Designing a minibinder against a TfoX N-terminal domain

The binder covers a patch of strands and loops on the TfoX N-terminal domain-containing protein from the Parcubacteria group. Aromatic and aliphatic side chains share this surface with lysines and an arginine, and the 87-residue binder meets it with its second and third helices.

Target sequence: MSTSAEYTDYVLDQLSSLGVIHTSKMFGGVLLIIYGTQLGVIIEDILYFKVTAPELQTKLQTQGSQQFTYTRKDKEEPVVIKNWWSVPEEILEDRDKVVDLANITLGREDL

Starting binder: DKEKLKKMLEKFLEFVATTDPKENEEEVEELQNALFDKAIDFAQENGTEIGEDIVEDVLDLFGMIFEEPLPEVKKKFKKIYKKLEKA

The two are predicted to dock like this:
Amino acid sequence: MSTSAEYTDYVLDQLSSLGVIHTSKMFGGVLLIIYGTQLGVIIEDILYFKVTAPELQTKLQTQGSQQFTYTRKDKEEPVVIKNWWSVPEEILEDRDKVVDLANITLGREDL
Amino acid sequence: DKEKLKKMLEKFLEFVATTDPKENEEEVEELQNALFDKAIDFAQENGTEIGEDIVEDVLDLFGMIFEEPLPEVKKKFKKIYKKLEKA
Repeated sequence: MSTSAEYTDYVLDQLSSLGVIHTSKMFGGVLLIIYGTQLGVIIEDILYFKVTAPELQTKLQTQGSQQFTYTRKDKEEPVVIKNWWSVPEEILEDRDKVVDLANITLGREDL
Repeated sequence: DKEKLKKMLEKFLEFVATTDPKENEEEVEELQNALFDKAIDFAQENGTEIGEDIVEDVLDLFGMIFEEPLPEVKKKFKKIYKKLEKA
């Protein structure tokens, strides 16, 4: 399980207008922190945001987002993390969209 | 497996209460992996809704140790213990 420095740098650049983002290692991935708040996590070159609003979860799902899941070696059923949702590539590649999404998840803007 | 998860939580709390996680990243990552593994074991043995809530709480805790003062981290540990007691 790994996350590339190139992908991490790309994500940080796309989110740079939010302010200073700090990173820390987190069980094989990269945790993103802004102003003392968790912004998201990068695991295996996929950016996840914590999304708790059902309307936003549904909207993201229609755009191809998926909940974070973890399957431990040879287990049949994955464990699903209900509120961690991947940021679709279409959103991530558009700075205005990914920053708007980030601000909503941080509670700075309404959906 | 509830008791194994509680013991790992206690070990994790003791480490973060006595050690700066920013200065001990390798050991922090090892403890995070171990705690995550026990939380996953619990979730797979005890039903998906309660277990998955606890795994998410553990993931939140992993971030909190880098950004929150220790009293807030301890509050999160207590919330996890309360959920485990109900499971």

Every structure and outcome here is a computed prediction, and binding has not been measured. Mutations are always in the binder. Each mutant is built from and compared with the baseline, the best design so far.

What does E29K+F36Y+E56P+E68L do? Binder E29 hydrogen-bonds to the backbone of target G28, F36 contacts target F27 and Y70, E56 meets target I81, N83 and W84, and E68 grazes target G36.

Result: A large predicted loss, with no reliable placement of the binder. Proline lacks a backbone amide hydrogen and may disrupt the third helix at position 56.

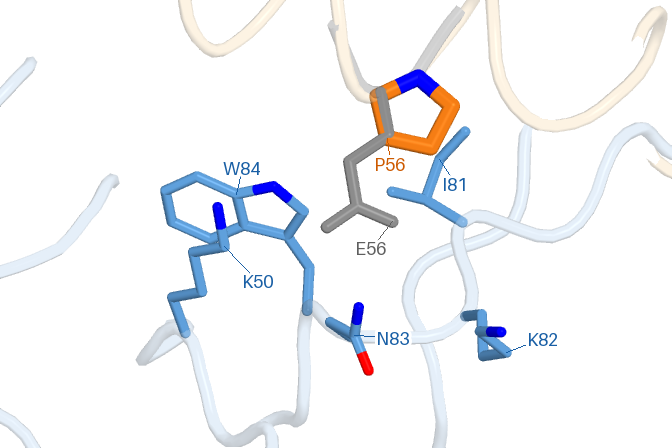
E56P near target I81, N83 and W84, with the old side chain gray, the new one orange and target residues blue. Here and below, any dashes link polar atoms that lie close in one sampled model; the text follows the consensus of the predictions, so the two can differ.

How does I40V+E56M+F62Y fare? Binder I40 rests against target Y70, R72 and V79, E56 hydrogen-bonds to target N83, and F62 covers target M26 and F27.

Result: The mutant is predicted to destabilize the complex greatly, leaving its geometry uncertain. Valine may underfill the space at 40, and methionine cannot replace glutamate's hydrogen bond.

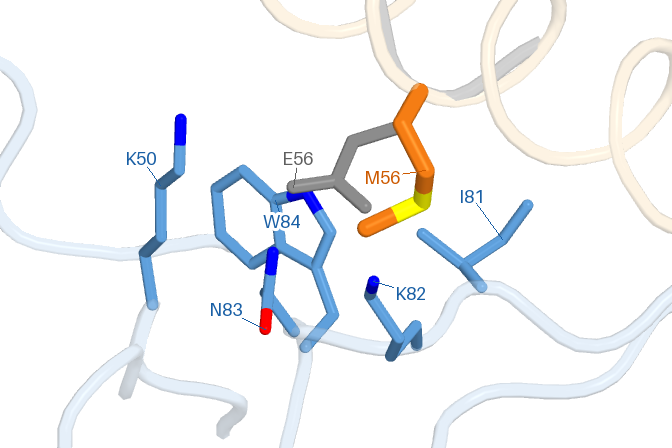
E56M beside target I81, N83 and W84.

What follows from E56D+L59P+F66M+E67R? Binder E56 bonds to target N83, L59 contacts target M26, F27 and I81, F66 touches target S24, and E67 meets target I33 and G36.

Result: A predicted loss. D56 keeps the bond and pairs with target K50, while R67 bonds to target H22. P59 contacts target M26, L31 and Q38, and M66 has no steady partner, so poorer nonpolar packing may outweigh the new polar contacts.

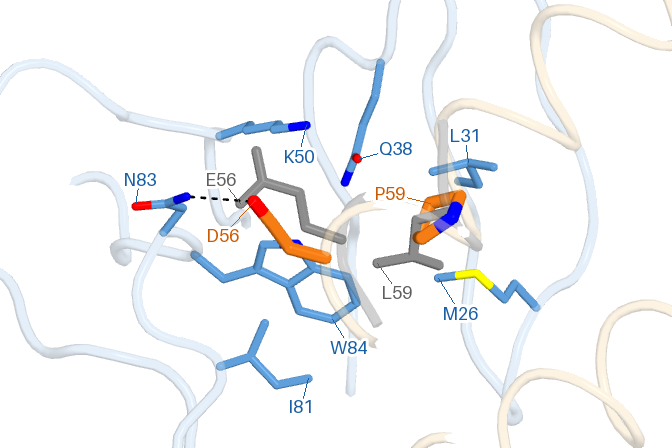
L59P+E56D among target M26, L31, Q38, K50 and N83.

What about F36L+E52Q+L59K? Binder F36 and L59 both touch target F27, while E52 lies against target V79 and bonds to the backbone of target V80.

Result: The predicted loss is large, and no dependable arrangement emerges. Lysine at 59 plausibly puts a charge among nonpolar neighbors.

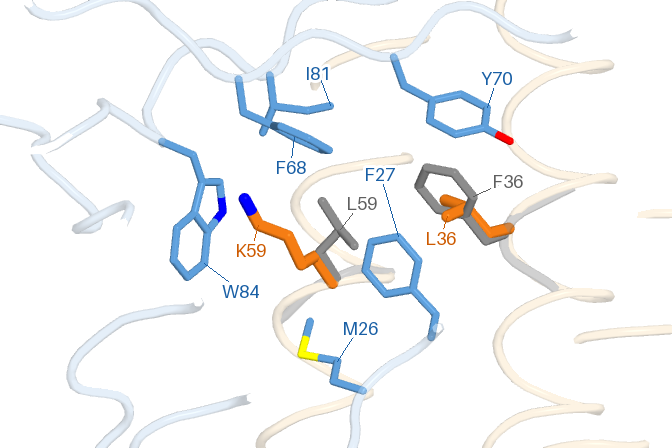
L59K+F36L near target M26, F27, Y70 and I81.

How does E29N+Q32I+D41E+E52D compare? Binder E29, Q32 and E52 bond to the target backbone at G28, F27 and V80 respectively, and binder D41 forms a salt bridge with target R72.

Result: A large predicted loss, with the binder's position unresolved. Hydrogen bonds depend on reach as well as chemistry, so even the charge-preserving swaps may matter.

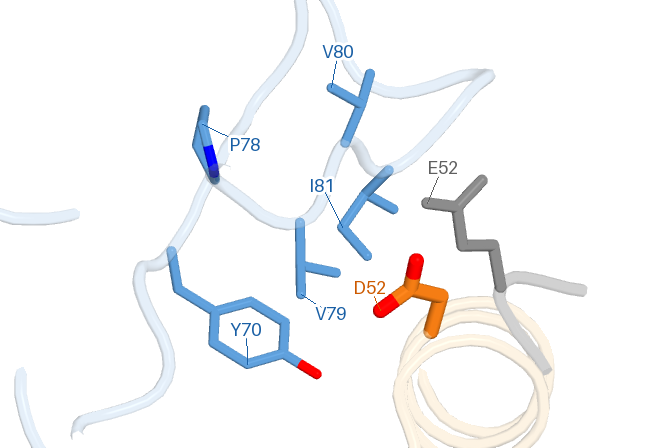
E52D beside target V79 and V80.

What happens with E52K+E56W+L59R+F66P? These third-helix residues touch target V79, N83, F27 and S24 respectively.

Result: This set is predicted to destabilize the complex severely, and its contacts cannot be trusted. A charge at 59 and a helical proline at 66 are possible causes.

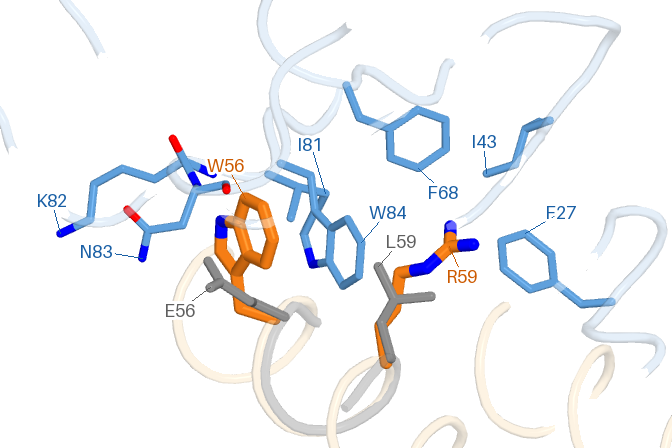
L59R+E56W near target F27, I81, N83 and W84.

What does V55M+F62N+E67R change? Binder V55 touches target I81, F62 covers target M26 and F27, and E67 meets target I33 and G36.

Result: No clear binding mode survives, and the predicted loss is large. Small, polar asparagine is probably a poor partner for the nonpolar pair facing position 62.

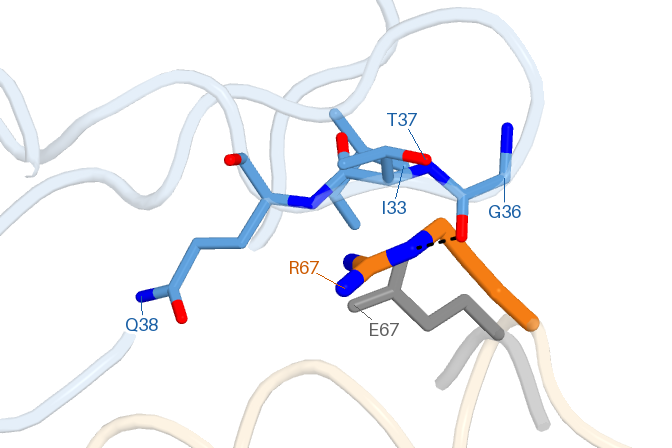
E67R beside target I33, G36, T37 and Q38.

How about F36V+E56S+E67L? Binder F36 contacts target F27 and Y70, E56 bonds to target N83, and E67 lies against target I33 and G36.

Result: A predicted loss. L67 adds target T37 to its contacts, but V36 keeps only target F27, and S56 merely brushes target I81. The shorter side chains likely leave gaps.

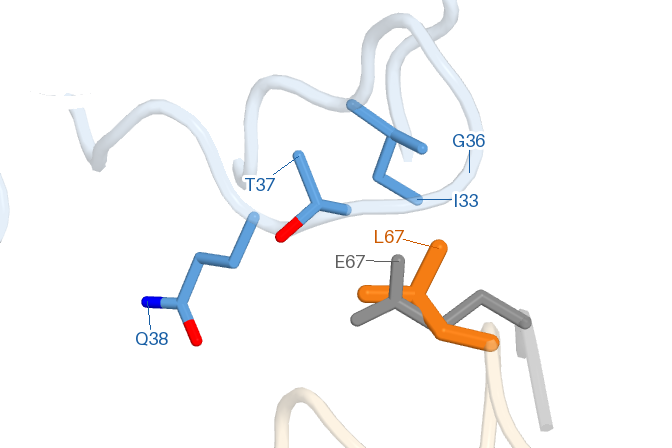
E67L near target I33, G36 and T37.

What comes of E26D+N33K+E52F+F77K? Binder N33 touches target F27, and E52 meets target V79 and V80. Binder E26 and F77 have no steady target contact.

Result: A predicted gain, and all four mutations enter the baseline. K33 keeps target F27 and adds a hydrogen bond to target Y70, F52 rests on target V79, and binder D26 and K77 remain unengaged. Lysine's reach and phenylalanine's nonpolar face may help, though neither is tested alone.

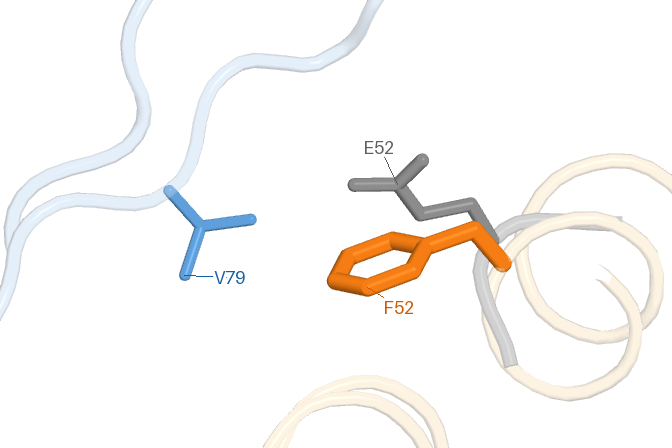
E52F beside target V79.

Where does E29A+F62Y+G63P land? Binder E29 now contacts target M26 and F27, F62 touches target F27, and G63 skims target L31 and I33.

Result: The prediction is essentially unchanged, so the baseline stays. A29 touches target K25, Y62 covers target M26 and F27, and P63 meets target L31, I33 and Q38. Added packing may offset the hydrogen bond lost at 29.

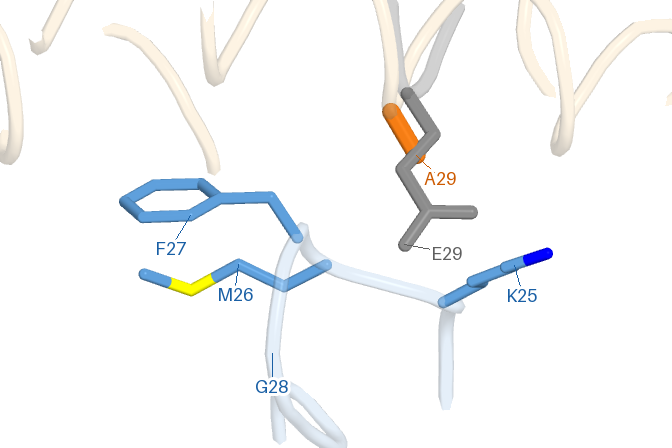
E29A near target K25, M26, F27 and G28.

What is the effect of F36Y+E56I+L59M+F66L? Binder F36 contacts target F27, Y70 and I81, E56 touches target N83, L59 meets target Q38 and W84, and F66 covers target S24 and I33.

Result: A large predicted loss, without a credible docking. Three swaps are chemically mild, suggesting that shape matters, although E56I could also be responsible.

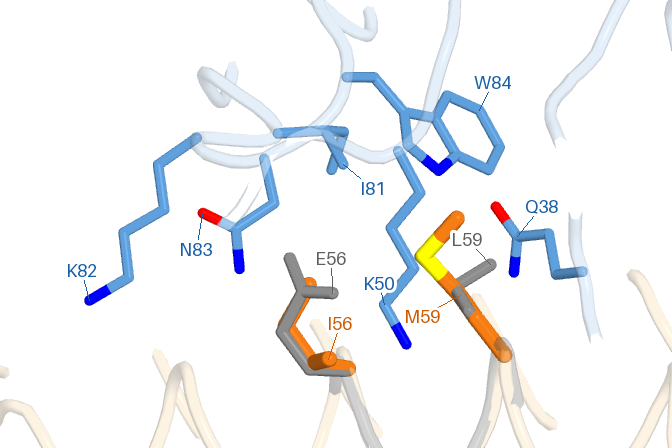
L59M+E56I among target Q38, I81, N83 and W84.

How does F36R+L59D+F62M+E67R behave? Binder F36 and F62 contact target F27, L59 leans on target W84, and E67 bonds to target H22 and G36.

Result: It is predicted to destabilize the complex sharply, leaving the interface undefined. Charges at 36 and 59 are probably costly to shield from water.

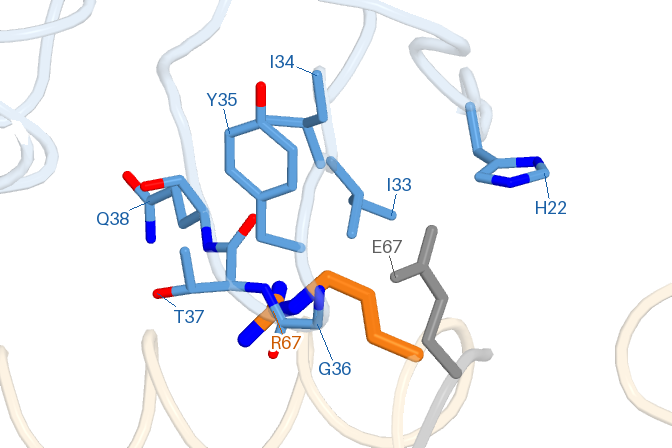
E67R near target H22, I33 and G36.

What about Q32M+D41E+L59T? Binder Q32 touches target F27, D41 pairs with target R72 and K75, and L59 contacts target W84 while its backbone bonds to target Q38.

Result: A large predicted loss. M32 meets target M26, E41 retains target R72, and T59 retains target W84. Threonine's short, branched side chain may suit the helix poorly, but the contacts do not explain so large an effect.

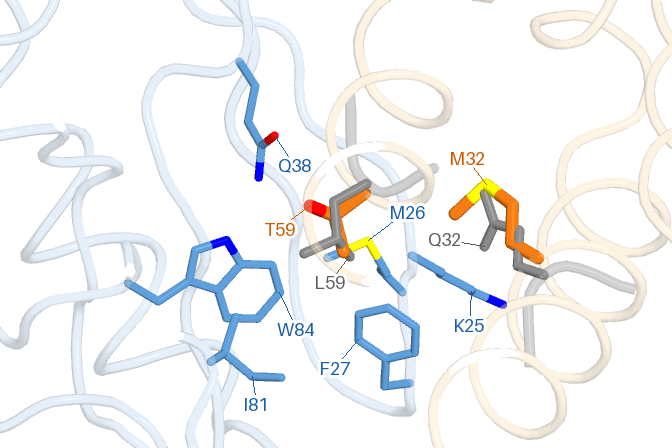
L59T+Q32M near target M26, F27, Q38 and W84.

What does K33E+F36D+I40M+D53L bring? Binder K33 and F36 engage target F27 and Y70, I40 contacts target R72 and V79, and D53 grazes target K82.

Result: The binder cannot be placed reliably, and the predicted loss is large. Two carboxylates facing the target's aromatic rings are a likely liability.

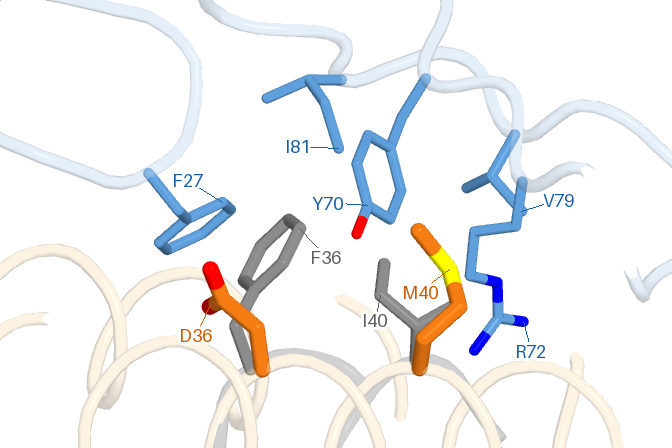
I40M+F36D among target F27, Y70, R72 and V79.

How does D41P+D60S+E68I turn out? Binder D41 forms salt bridges with target R72 and K75, D60 pairs with target K50, and E68 brushes target Y35 and G36.

Result: A large predicted loss, with no trustworthy fit. Removing acidic partners for the target's basic residues probably hurts, and proline may distort the second helix.

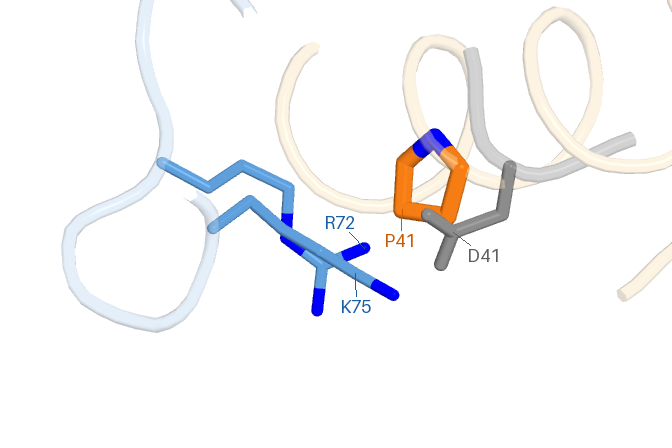
D41P beside target R72 and K75.

What happens with I50E+G63P+E67V? Binder I50 has no steady target contact, G63 skims target L31 and I33, and E67 engages target H22, I33 and G36.

Result: The mutant is predicted to stabilize the complex and becomes the baseline. P63 sits against target I33 and Q38, V67 touches target G36, and E50 stays unengaged. Proline may fill space that glycine leaves open, but it also appears in the earlier neutral mutant, so the accompanying mutations seem to matter.

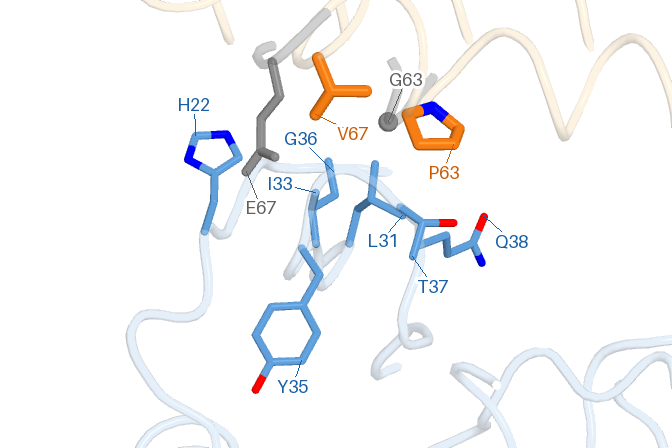
E67V+G63P near target H22, I33, G36 and Q38.

How does Q32F+A43Y+Q44L compare? Binder Q32 lightly touches target K25 through F27, and binder A43 lacks a steady partner. Binder Q44 contacts target V79 and bonds to target R72 and the backbone of target E77.

Result: A predicted loss. F32 covers target M26 and F27, while binder Y43 and L44 touch target V79. This packing may not repay the lost hydrogen bonds and the shift of binder F52 off target V79.

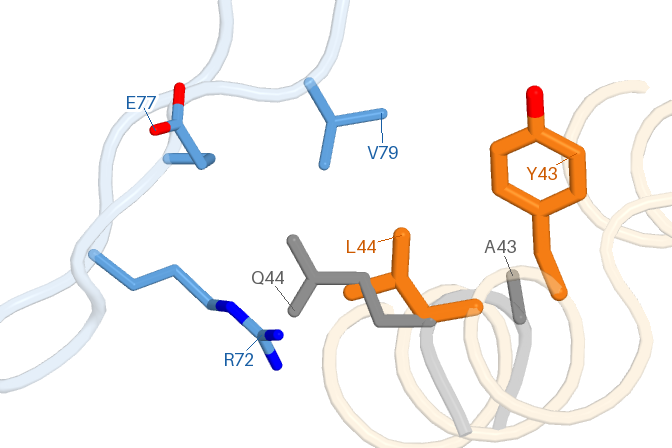
Q44L+A43Y beside target R72, E77 and V79.

What follows from F36W+D37L+I40L+F66S? Binder F36 and I40 lie against target Y70, D37 hydrogen-bonds to it, and F66 covers target S24, L31 and I33.

Result: The predicted loss is large. W36 and L40 keep their predecessors' partners, but L37 touches target Y70 without bonding, and S66 hardly reaches its patch. Binder K33 also loses target Y70, so missing hydrogen bonds and thinner packing may both contribute.

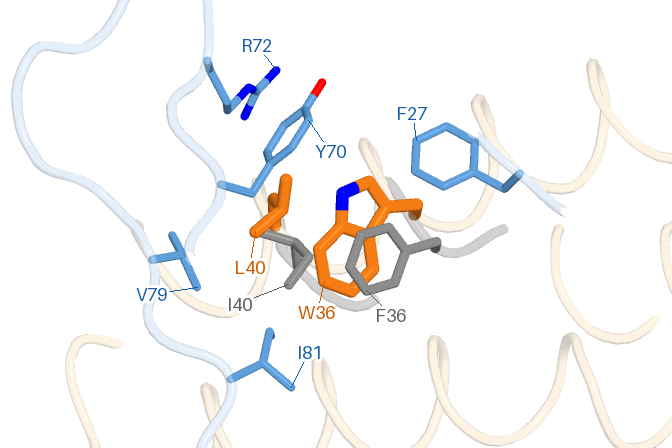
F36W+I40L among target F27, Y70, R72, V79 and I81.

What does F36L+F52V+F62W+P63V do? Binder F36 contacts target F27, Y70 and I81, F52 touches target V79, F62 covers target M26 and F27, and P63 meets target I33 and Q38.

Result: It is predicted to destabilize the complex greatly. W62 retains both partners and V63 meets target L31 and Q38, but L36 keeps only target F27, and V52 just grazes target K82. Losing the rings at 36 and 52 plausibly leaves nonpolar surface uncovered.

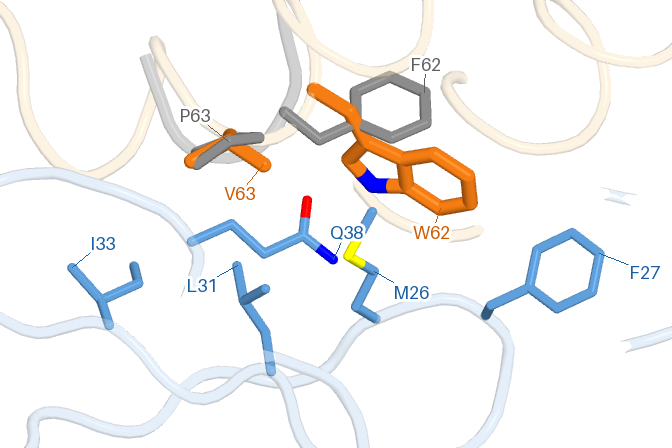
P63V+F62W near target M26, F27, L31, I33 and Q38.

The best design overall carries E26D+N33K+I50E+E52F+G63P+E67V+F77K, with a large predicted gain over the start and a confidently modelled interface.

Final binder: DKEKLKKMLEKFLEFVATTDPKENEDEVEELQKALFDKAIDFAQENGTEEGFDIVEDVLDLFPMIFVEPLPEVKKKKKKIYKKLEKA

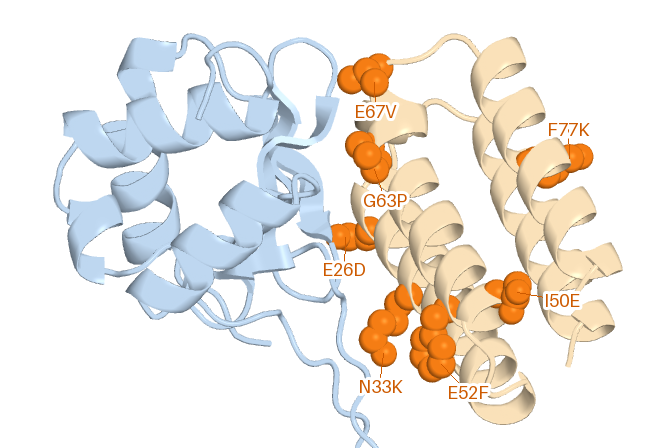
The final complex, with the target pale blue, the binder pale orange and side chains that differ from the start as orange spheres.

The predictions favor a nonpolar center: phenylalanine at binder position 36 against target F27, Y70 and I81, isoleucine at 40 against target Y70, R72 and V79, and leucine at 59 against target F27, I81 and W84. Aromatic rings at binder positions 52, 62 and 66 extend the cover to target V79, M26 and I33 respectively. Compact binder P63 and V67 fit beside target Q38 and G36.

Around this center, the predictions favor acids at binder positions 26, 41, 53 and 60, facing target K25, R72, K82 and K50 respectively. They also favor hydrogen bonds from binder K33 and D37 to target Y70, and from binder Q44 to target R72 and E77. They disfavor charged or smaller residues at 36 and 59, removal of the ring at 66, replacement of binder E56, and proline at 41, 56, 59 or 66. Because every mutant combines several mutations, these preferences at single positions remain inferences.